# Side-chain replacements in a nanobody against a ribosomal-protein-alanine N-acetyltransferase

The site on this Bacillota ribosomal-protein-alanine N-acetyltransferase posed a mixed chemical problem. Nonpolar side chains lay among charged ones on helical, strand and loop segments, so a nanobody had to cover greasy surface without stranding polar groups away from water. All structures and outcomes here were computed, and experiments might show different effects on binding.

Target sequence (possibly a single domain): MRKSENSKLTQIICNACGRELKVEKEIIREGYFTADVRFGYFSRKDGMRHAFDLCEDCYDSWIGRFVIPVEEVPETELL

Starting nanobody: QVQLQESGGGLVQAGGSLRLSCAASGSISSSALMTWYRQAPGKQREWVATMSSKGRTHYASSVEGRFTLSRDNAKNTVYLQMNSLKPEDTAVYYCNLHDIFSSYWGQGTQVTVSS

In silico complex, binder last:
Amino acid sequence: MRKSENSKLTQIICNACGRELKVEKEIIREGYFTADVRFGYFSRKDGMRHAFDLCEDCYDSWIGRFVIPVEEVPETELL
Amino acid sequence: QVQLQESGGGLVQAGGSLRLSCAASGSISSSALMTWYRQAPGKQREWVATMSSKGRTHYASSVEGRFTLSRDNAKNTVYLQMNSLKPEDTAVYYCNLHDIFSSYWGQGTQVTVSS
């Protein structure tokens, strides 16, 4: 969940645990996950947008329960 | 099943200290977080402090510098040391063990700070 003042990010809160994430000079200063999903014609949520934020600890707890692990690849400077 | 038990609440004068304990028993996920929340009468529950599964700590700005988390892994217990207490800290304090899939709550412990 995000709050802004004068179009400047002031606060980000983990939707799962309510913890405030560190924000300095409009920049989030820790690891986090953001979802922003627009549902399409075939969804029961067609025309809706869902958005939420997670702290990194909540994200890790989520993906740690996946039956198929997330793909983990190092970022490269090629491409 | 997970069971949580808070203890250590009570009445204290402003400027005093208390240490809260949250003891967990049962099957605990290795990725679970231990979080303290508080609720004053007529107010919504607010986040106070979080201990990550790896021991990293985070604090609400209203308590940072005054409250300190610690843990005893052998006892599955997290402690909240509350120093320099203010009347505004008066609330029922709840511990919570959670991950995305599950959330377990203690019954709460009352903290009352008199002026």

Numbering ran sequentially along each chain, without an antibody scheme. In the starting model, the binder's framework residues Y37 and W47, with H58 of CDR2, met the target loop from C17 to E20. The binder's CDR1 and CDR3 faced the helical stretch from target D57 to R65. This nanobody was the first working design.

## Design 1: S31->A and L33->M

With S31->A and L33->M in CDR1, the design was superior by the score. Binder A31 rested against target S61, as the serine had. Binder M33 kept the leucine's contact with target D57 and also reached C58. The longer, flexible methionine may have fitted the helix more closely, although neither replacement was tested alone. Both entered the working design.

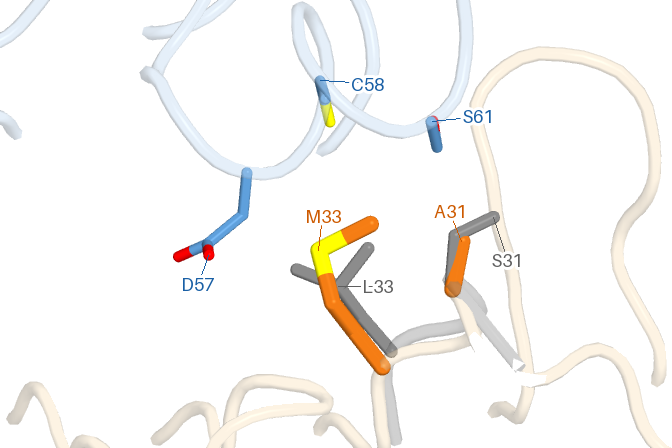
L33->M and S31->A beside target D57, C58 and S61, with old side chains gray, new ones orange and target residues blue. Only one of the repeated predictions is pictured each time, with dashes for its possible hydrogen bonds; the description keeps to bonds found in a majority of the models.

## Design 2: S52->H and H58->D

The CDR2 pair S52->H and H58->D was far inferior by the score and was dropped. Binder S52 had only grazed target D57, whereas binder H58 had packed and hydrogen-bonded against target R19. No reliable pose emerged for the variant. Aspartate could in principle pair with arginine, but it lacks histidine's flat ring, and the added bulk at 52 could equally have been responsible.

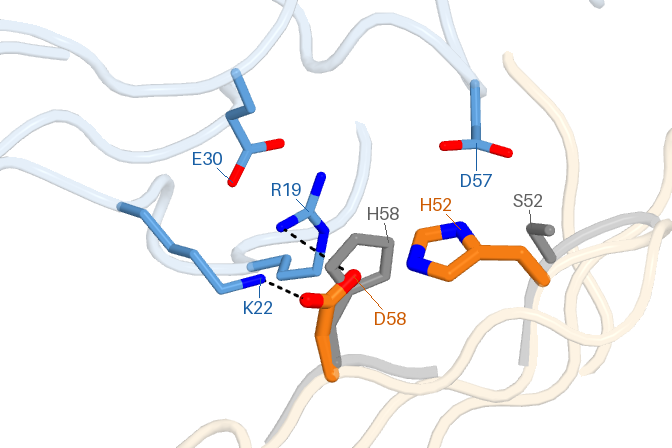
H58->D and S52->H with target R19, K22, E30 and D57.

## Design 3: I100->S

By the score, I100->S in CDR3 was far inferior, and isoleucine stayed. It had packed against target L54 and W62 while its backbone hydrogen-bonded to target S61. Serine made only a backbone hydrogen bond to target R65, and binder A31 lost touch with target S61. A small polar side chain apparently could not cover this nonpolar patch.

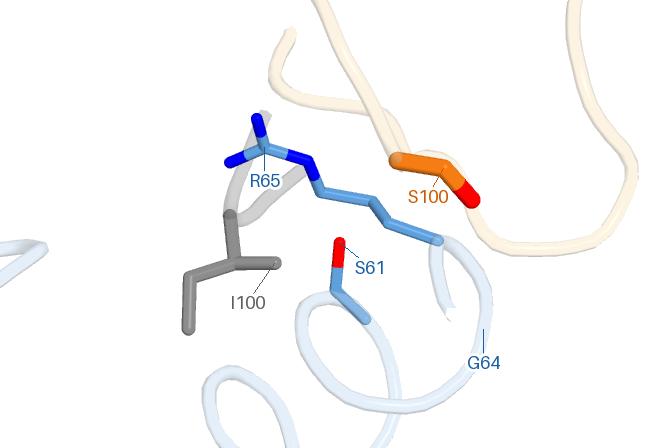
I100->S with target S61, G64 and R65, the old binder laid onto the new pose.

## Design 4: I100->F

I100->F proved superior by the score. Phenylalanine preserved the contacts with target L54 and W62 and the backbone hydrogen bond to target S61, and it added packing against target A16 and S61. The broad ring probably filled the space between the target's loop, strand and helix more completely. This single replacement was carried forward.

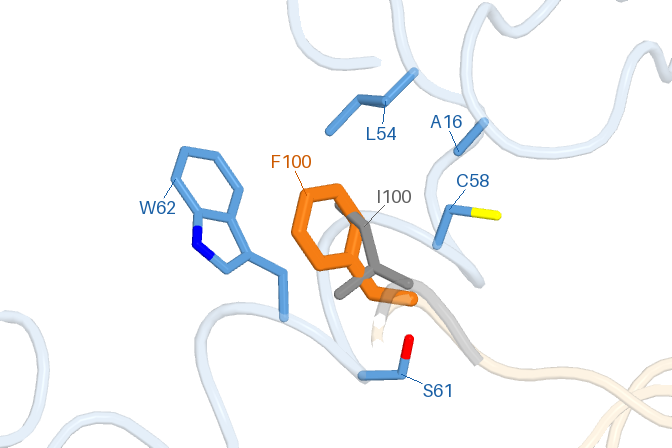
I100->F among target A16, L54, C58, S61 and W62.

## Design 5: S29->W and F101->Y

Combining S29->W in CDR1 with F101->Y in CDR3 gave a design superior by the score. Binder position 29 went from no steady contact to a marginal one with target R65. Binder Y101 retained phenylalanine's packing on target W62 and R65, added target S61, and hydrogen-bonded to the W62 backbone. Meanwhile, binder A31 lost contact with target S61, and binder H98 with target C17. The new hydroxyl offered a plausible explanation, but its effect was not isolated. Both replacements joined the working design.

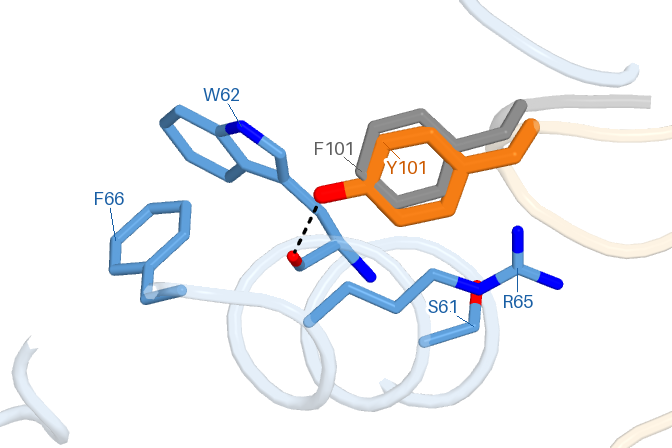
F101->Y beside target S61, W62, R65 and F66.

## Design 6: S52->R and Y101->R

S52->R with Y101->R was far inferior by the score and was set aside. The model could not place this binder with confidence. Arginine at 101 removed the ring that had lain against target W62 and may have been repelled by target R65. Arginine at 52 also demanded much more room than the serine near target D57.

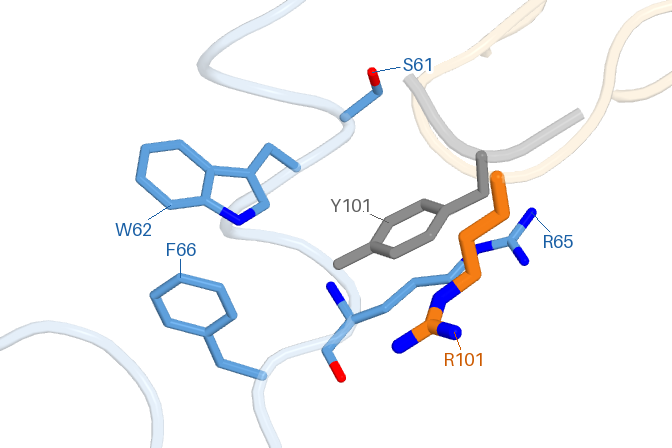
Y101->R with target S61, W62, R65 and F66, the variant laid onto the earlier design's pose.

## Design 7: D99->Y and Y101->T

The CDR3 replacements D99->Y and Y101->T left the design far inferior by the score, and neither was kept. Binder D99 had touched target S61 and formed a salt bridge with target R65. Tyrosine could not supply that charge, and threonine was probably too short to cover target W62. Without a dependable pose, these remained inferences from the old contacts.

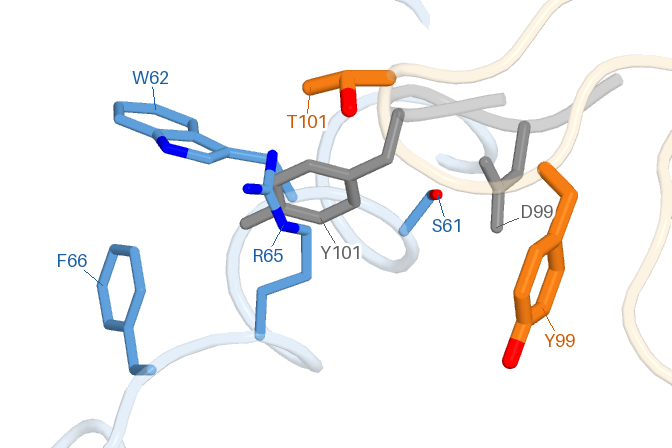
D99->Y and Y101->T with target S61, W62, R65 and F66.

## Design 8: M33->V and F100->Y

With M33->V and F100->Y, the design was far inferior by the score and was discarded. No convincing pose was found. In the working design, binder F100 was enclosed by target A16, L54, C58, S61 and W62, where an added hydroxyl might have lacked room or a partner. The shorter valine might also have lost methionine's reach to target D57.

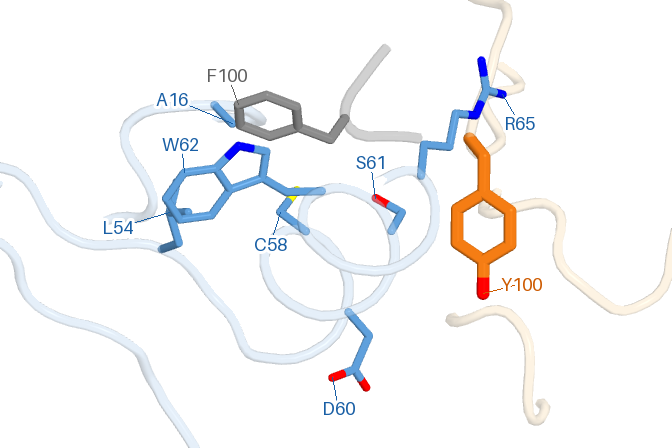
F100->Y with target A16, L54, C58, D60, S61, W62 and R65, the variant laid onto the earlier design's pose.

## Design 9: D99->R and S102->I

D99->R plus S102->I, both in CDR3, came out far inferior by the score and went no further. The variant had no trustworthy pose. Binder S102 had merely brushed target R65, so the likelier cause was the charge reversal at 99, which exchanged a salt-bridge partner of R65 for a like charge.

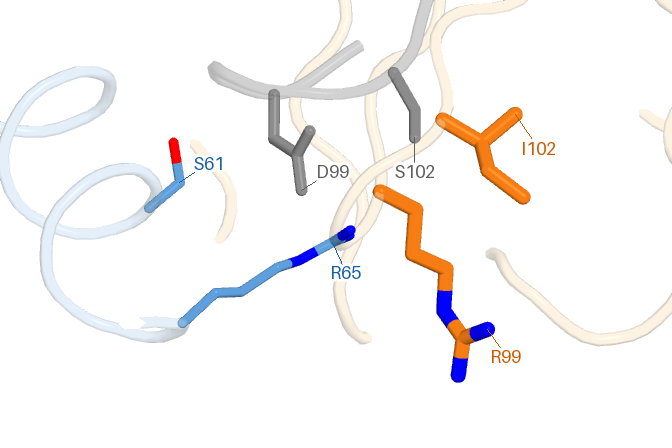
D99->R and S102->I with target S61 and R65, the variant laid onto the earlier design's pose.

## Design 10: W29->Y and F100->I

By the score, W29->Y with F100->I was inferior, leaving the working design unchanged. Binder Y29 lost tryptophan's faint contact with target R65. Binder I100 still packed on target A16, L54 and W62, but lost C58, S61 and the backbone hydrogen bond. Binder Y101 also slipped off target S61. The sparser packing agreed with the advantage of phenylalanine in design 4.

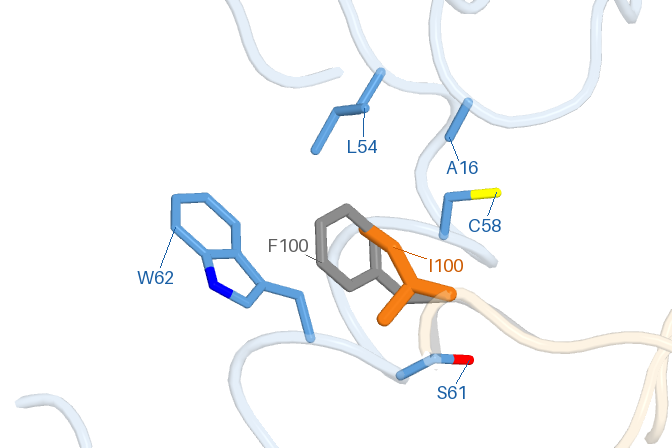
F100->I among target A16, L54, C58, S61 and W62.

## Design 11: D99->E and Y101->Q

The pair D99->E and Y101->Q was far inferior by the score and was not adopted. Binder E99 maintained the salt bridge to target R65 but no longer touched target S61. Binder Q101 packed only against R65, giving up target S61, W62 and the hydrogen bond, while binder F100 lost target A16. Keeping the charge pair was therefore insufficient, possibly because the aromatic contact with W62 had gone.

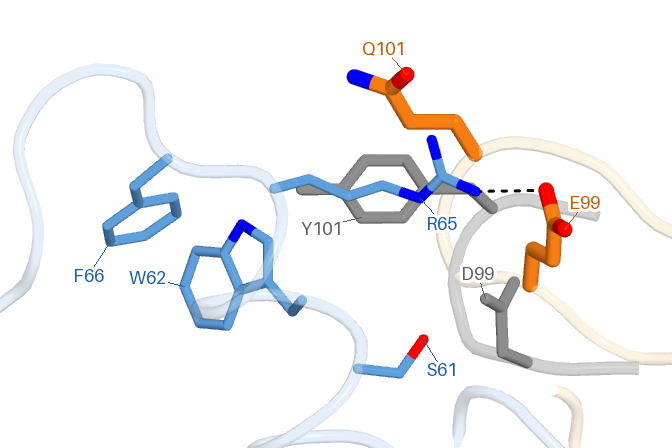
D99->E and Y101->Q with target S61, W62, R65 and F66.

## Design 12: R56->Y

On its own, R56->Y in CDR2 was far inferior by the score, so arginine remained. Binder R56 had made only slight contact with target D57, yet the tyrosine variant could not be positioned reliably. The contacts did not explain so large an effect. Longer-range attraction to D57 or support of the CDR2 shape were possibilities.

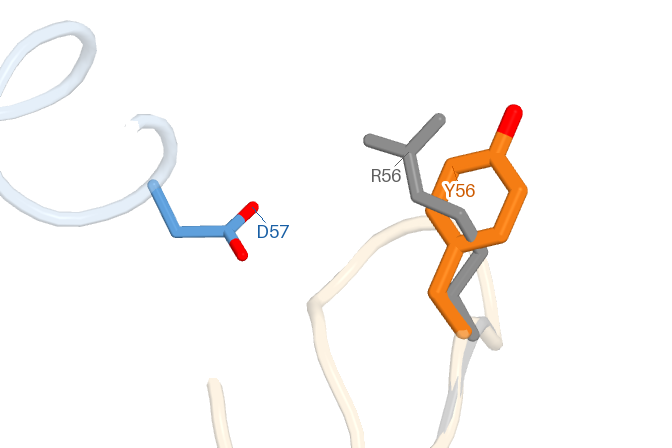
R56->Y near target D57, the variant laid onto the earlier design's pose.

## Design 13: S52->A and D99->L

S52->A together with D99->L was far inferior by the score and was abandoned. The pose was again uncertain. Alanine removed only a hydroxyl from a binder residue at the fringe of target D57. Leucine resembled aspartate in shape but lacked its charge, making the loss of pairing with target R65 the more plausible cause.

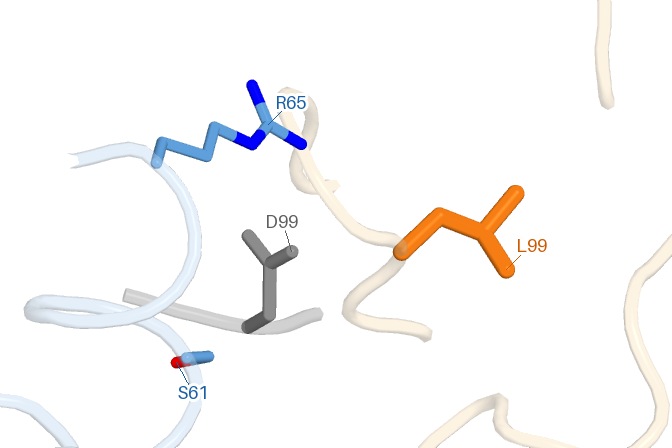
D99->L with target S61 and R65, the variant laid onto the earlier design's pose.

## Design 14: A31->D

A31->D in CDR1 was about level by the score, and alanine was retained. Neither side chain made steady contact with the target. Binder position 31 had moved off the interface in design 5, which probably explained its tolerance of a charge.

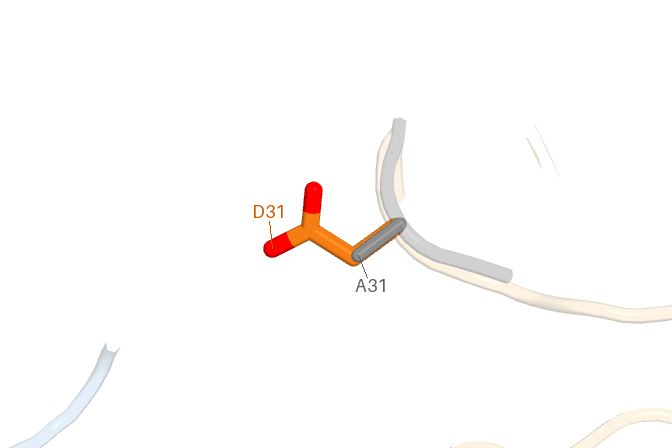
A31->D, with no target residue close enough to be drawn.

## Design 15: S52->N and Y101->M

The design carrying S52->N and Y101->M was inferior by the score and was passed over. Binder N52 gained packing and a hydrogen bond with target D57. However, binder M101 touched only target R65, losing tyrosine's contacts with target S61 and W62, and binder T50 lost target R19. Any benefit at 52 seemed to be outweighed by these losses.

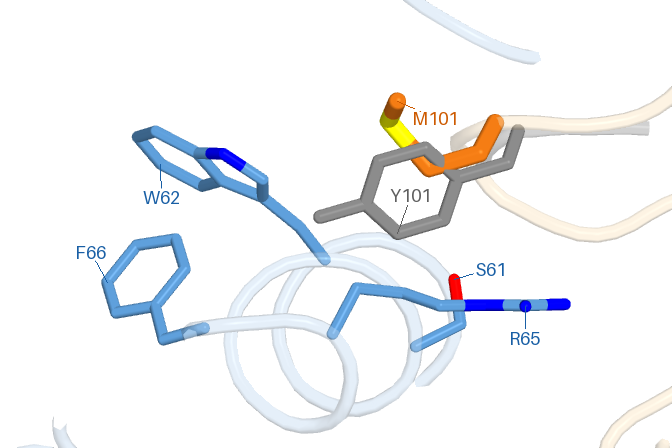
Y101->M beside target S61, W62, R65 and F66.

## Design 16: F100->I and Y101->F

Restoring the starting residues through F100->I and Y101->F was inferior by the score, so the working design stood. Binder I100 lost only the contact with target C58. Binder F101 still covered target W62 and R65 but lacked the S61 contact and the hydrogen bond to the W62 backbone. Both losses may have contributed.

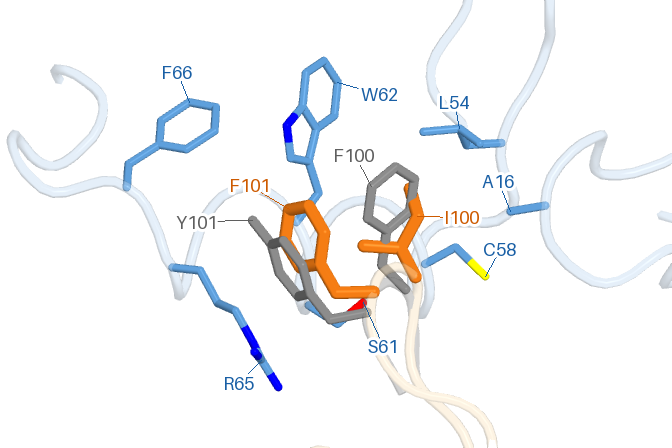
F100->I and Y101->F with target A16, L54, C58, S61, W62, R65 and F66.

## Design 17: W29->F and Y101->N

W29->F with Y101->N was far inferior by the score and was rejected. Binder F29 made no steady contact. Binder N101 packed and hydrogen-bonded against target R65 but left target S61 and W62, and binder D99 lost both its salt bridge and its contact with target S61. The new hydrogen bond apparently could not compensate for this wider disruption.

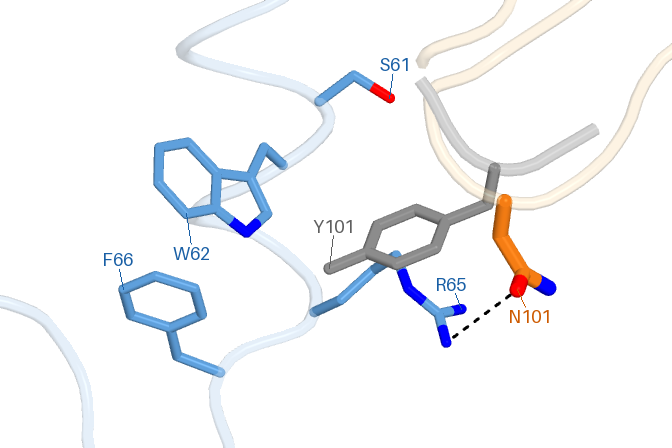
Y101->N beside target S61, W62, R65 and F66.

## What the predictions favored

Design 5 was the best overall, carrying S29->W, S31->A, L33->M, I100->F and F101->Y. It was far superior to the start by the score, and its interface was predicted with confidence.

Final nanobody: QVQLQESGGGLVQAGGSLRLSCAASGSIWSAAMMTWYRQAPGKQREWVATMSSKGRTHYASSVEGRFTLSRDNAKNTVYLQMNSLKPEDTAVYYCNLHDFYSSYWGQGTQVTVSS

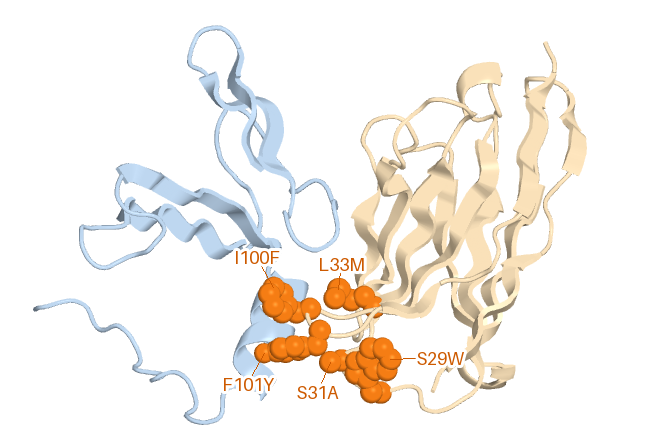
The final complex, with the target pale blue, the binder pale orange and side chains that differ from the start as orange spheres.

The predictions favored three adjacent CDR3 residues: an aspartate at 99 paired with target R65, a phenylalanine at 100 among target A16, L54, C58, S61 and W62, and a tyrosine at 101 that covered W62 and hydrogen-bonded to its backbone. Binder M33 lay against target D57, while binder Y37, W47, T50, H58 and S61 held the target loop from C17 to E20. That second patch was little explored.

The models disfavored a small polar residue at 100 and tyrosine in place of binder R56. Every design that lost the acid at 99 or the aromatic ring at 101 was also inferior, although each carried a second replacement. The predicted preference was for close aromatic packing around target W62, with a negative charge kept beside target R65.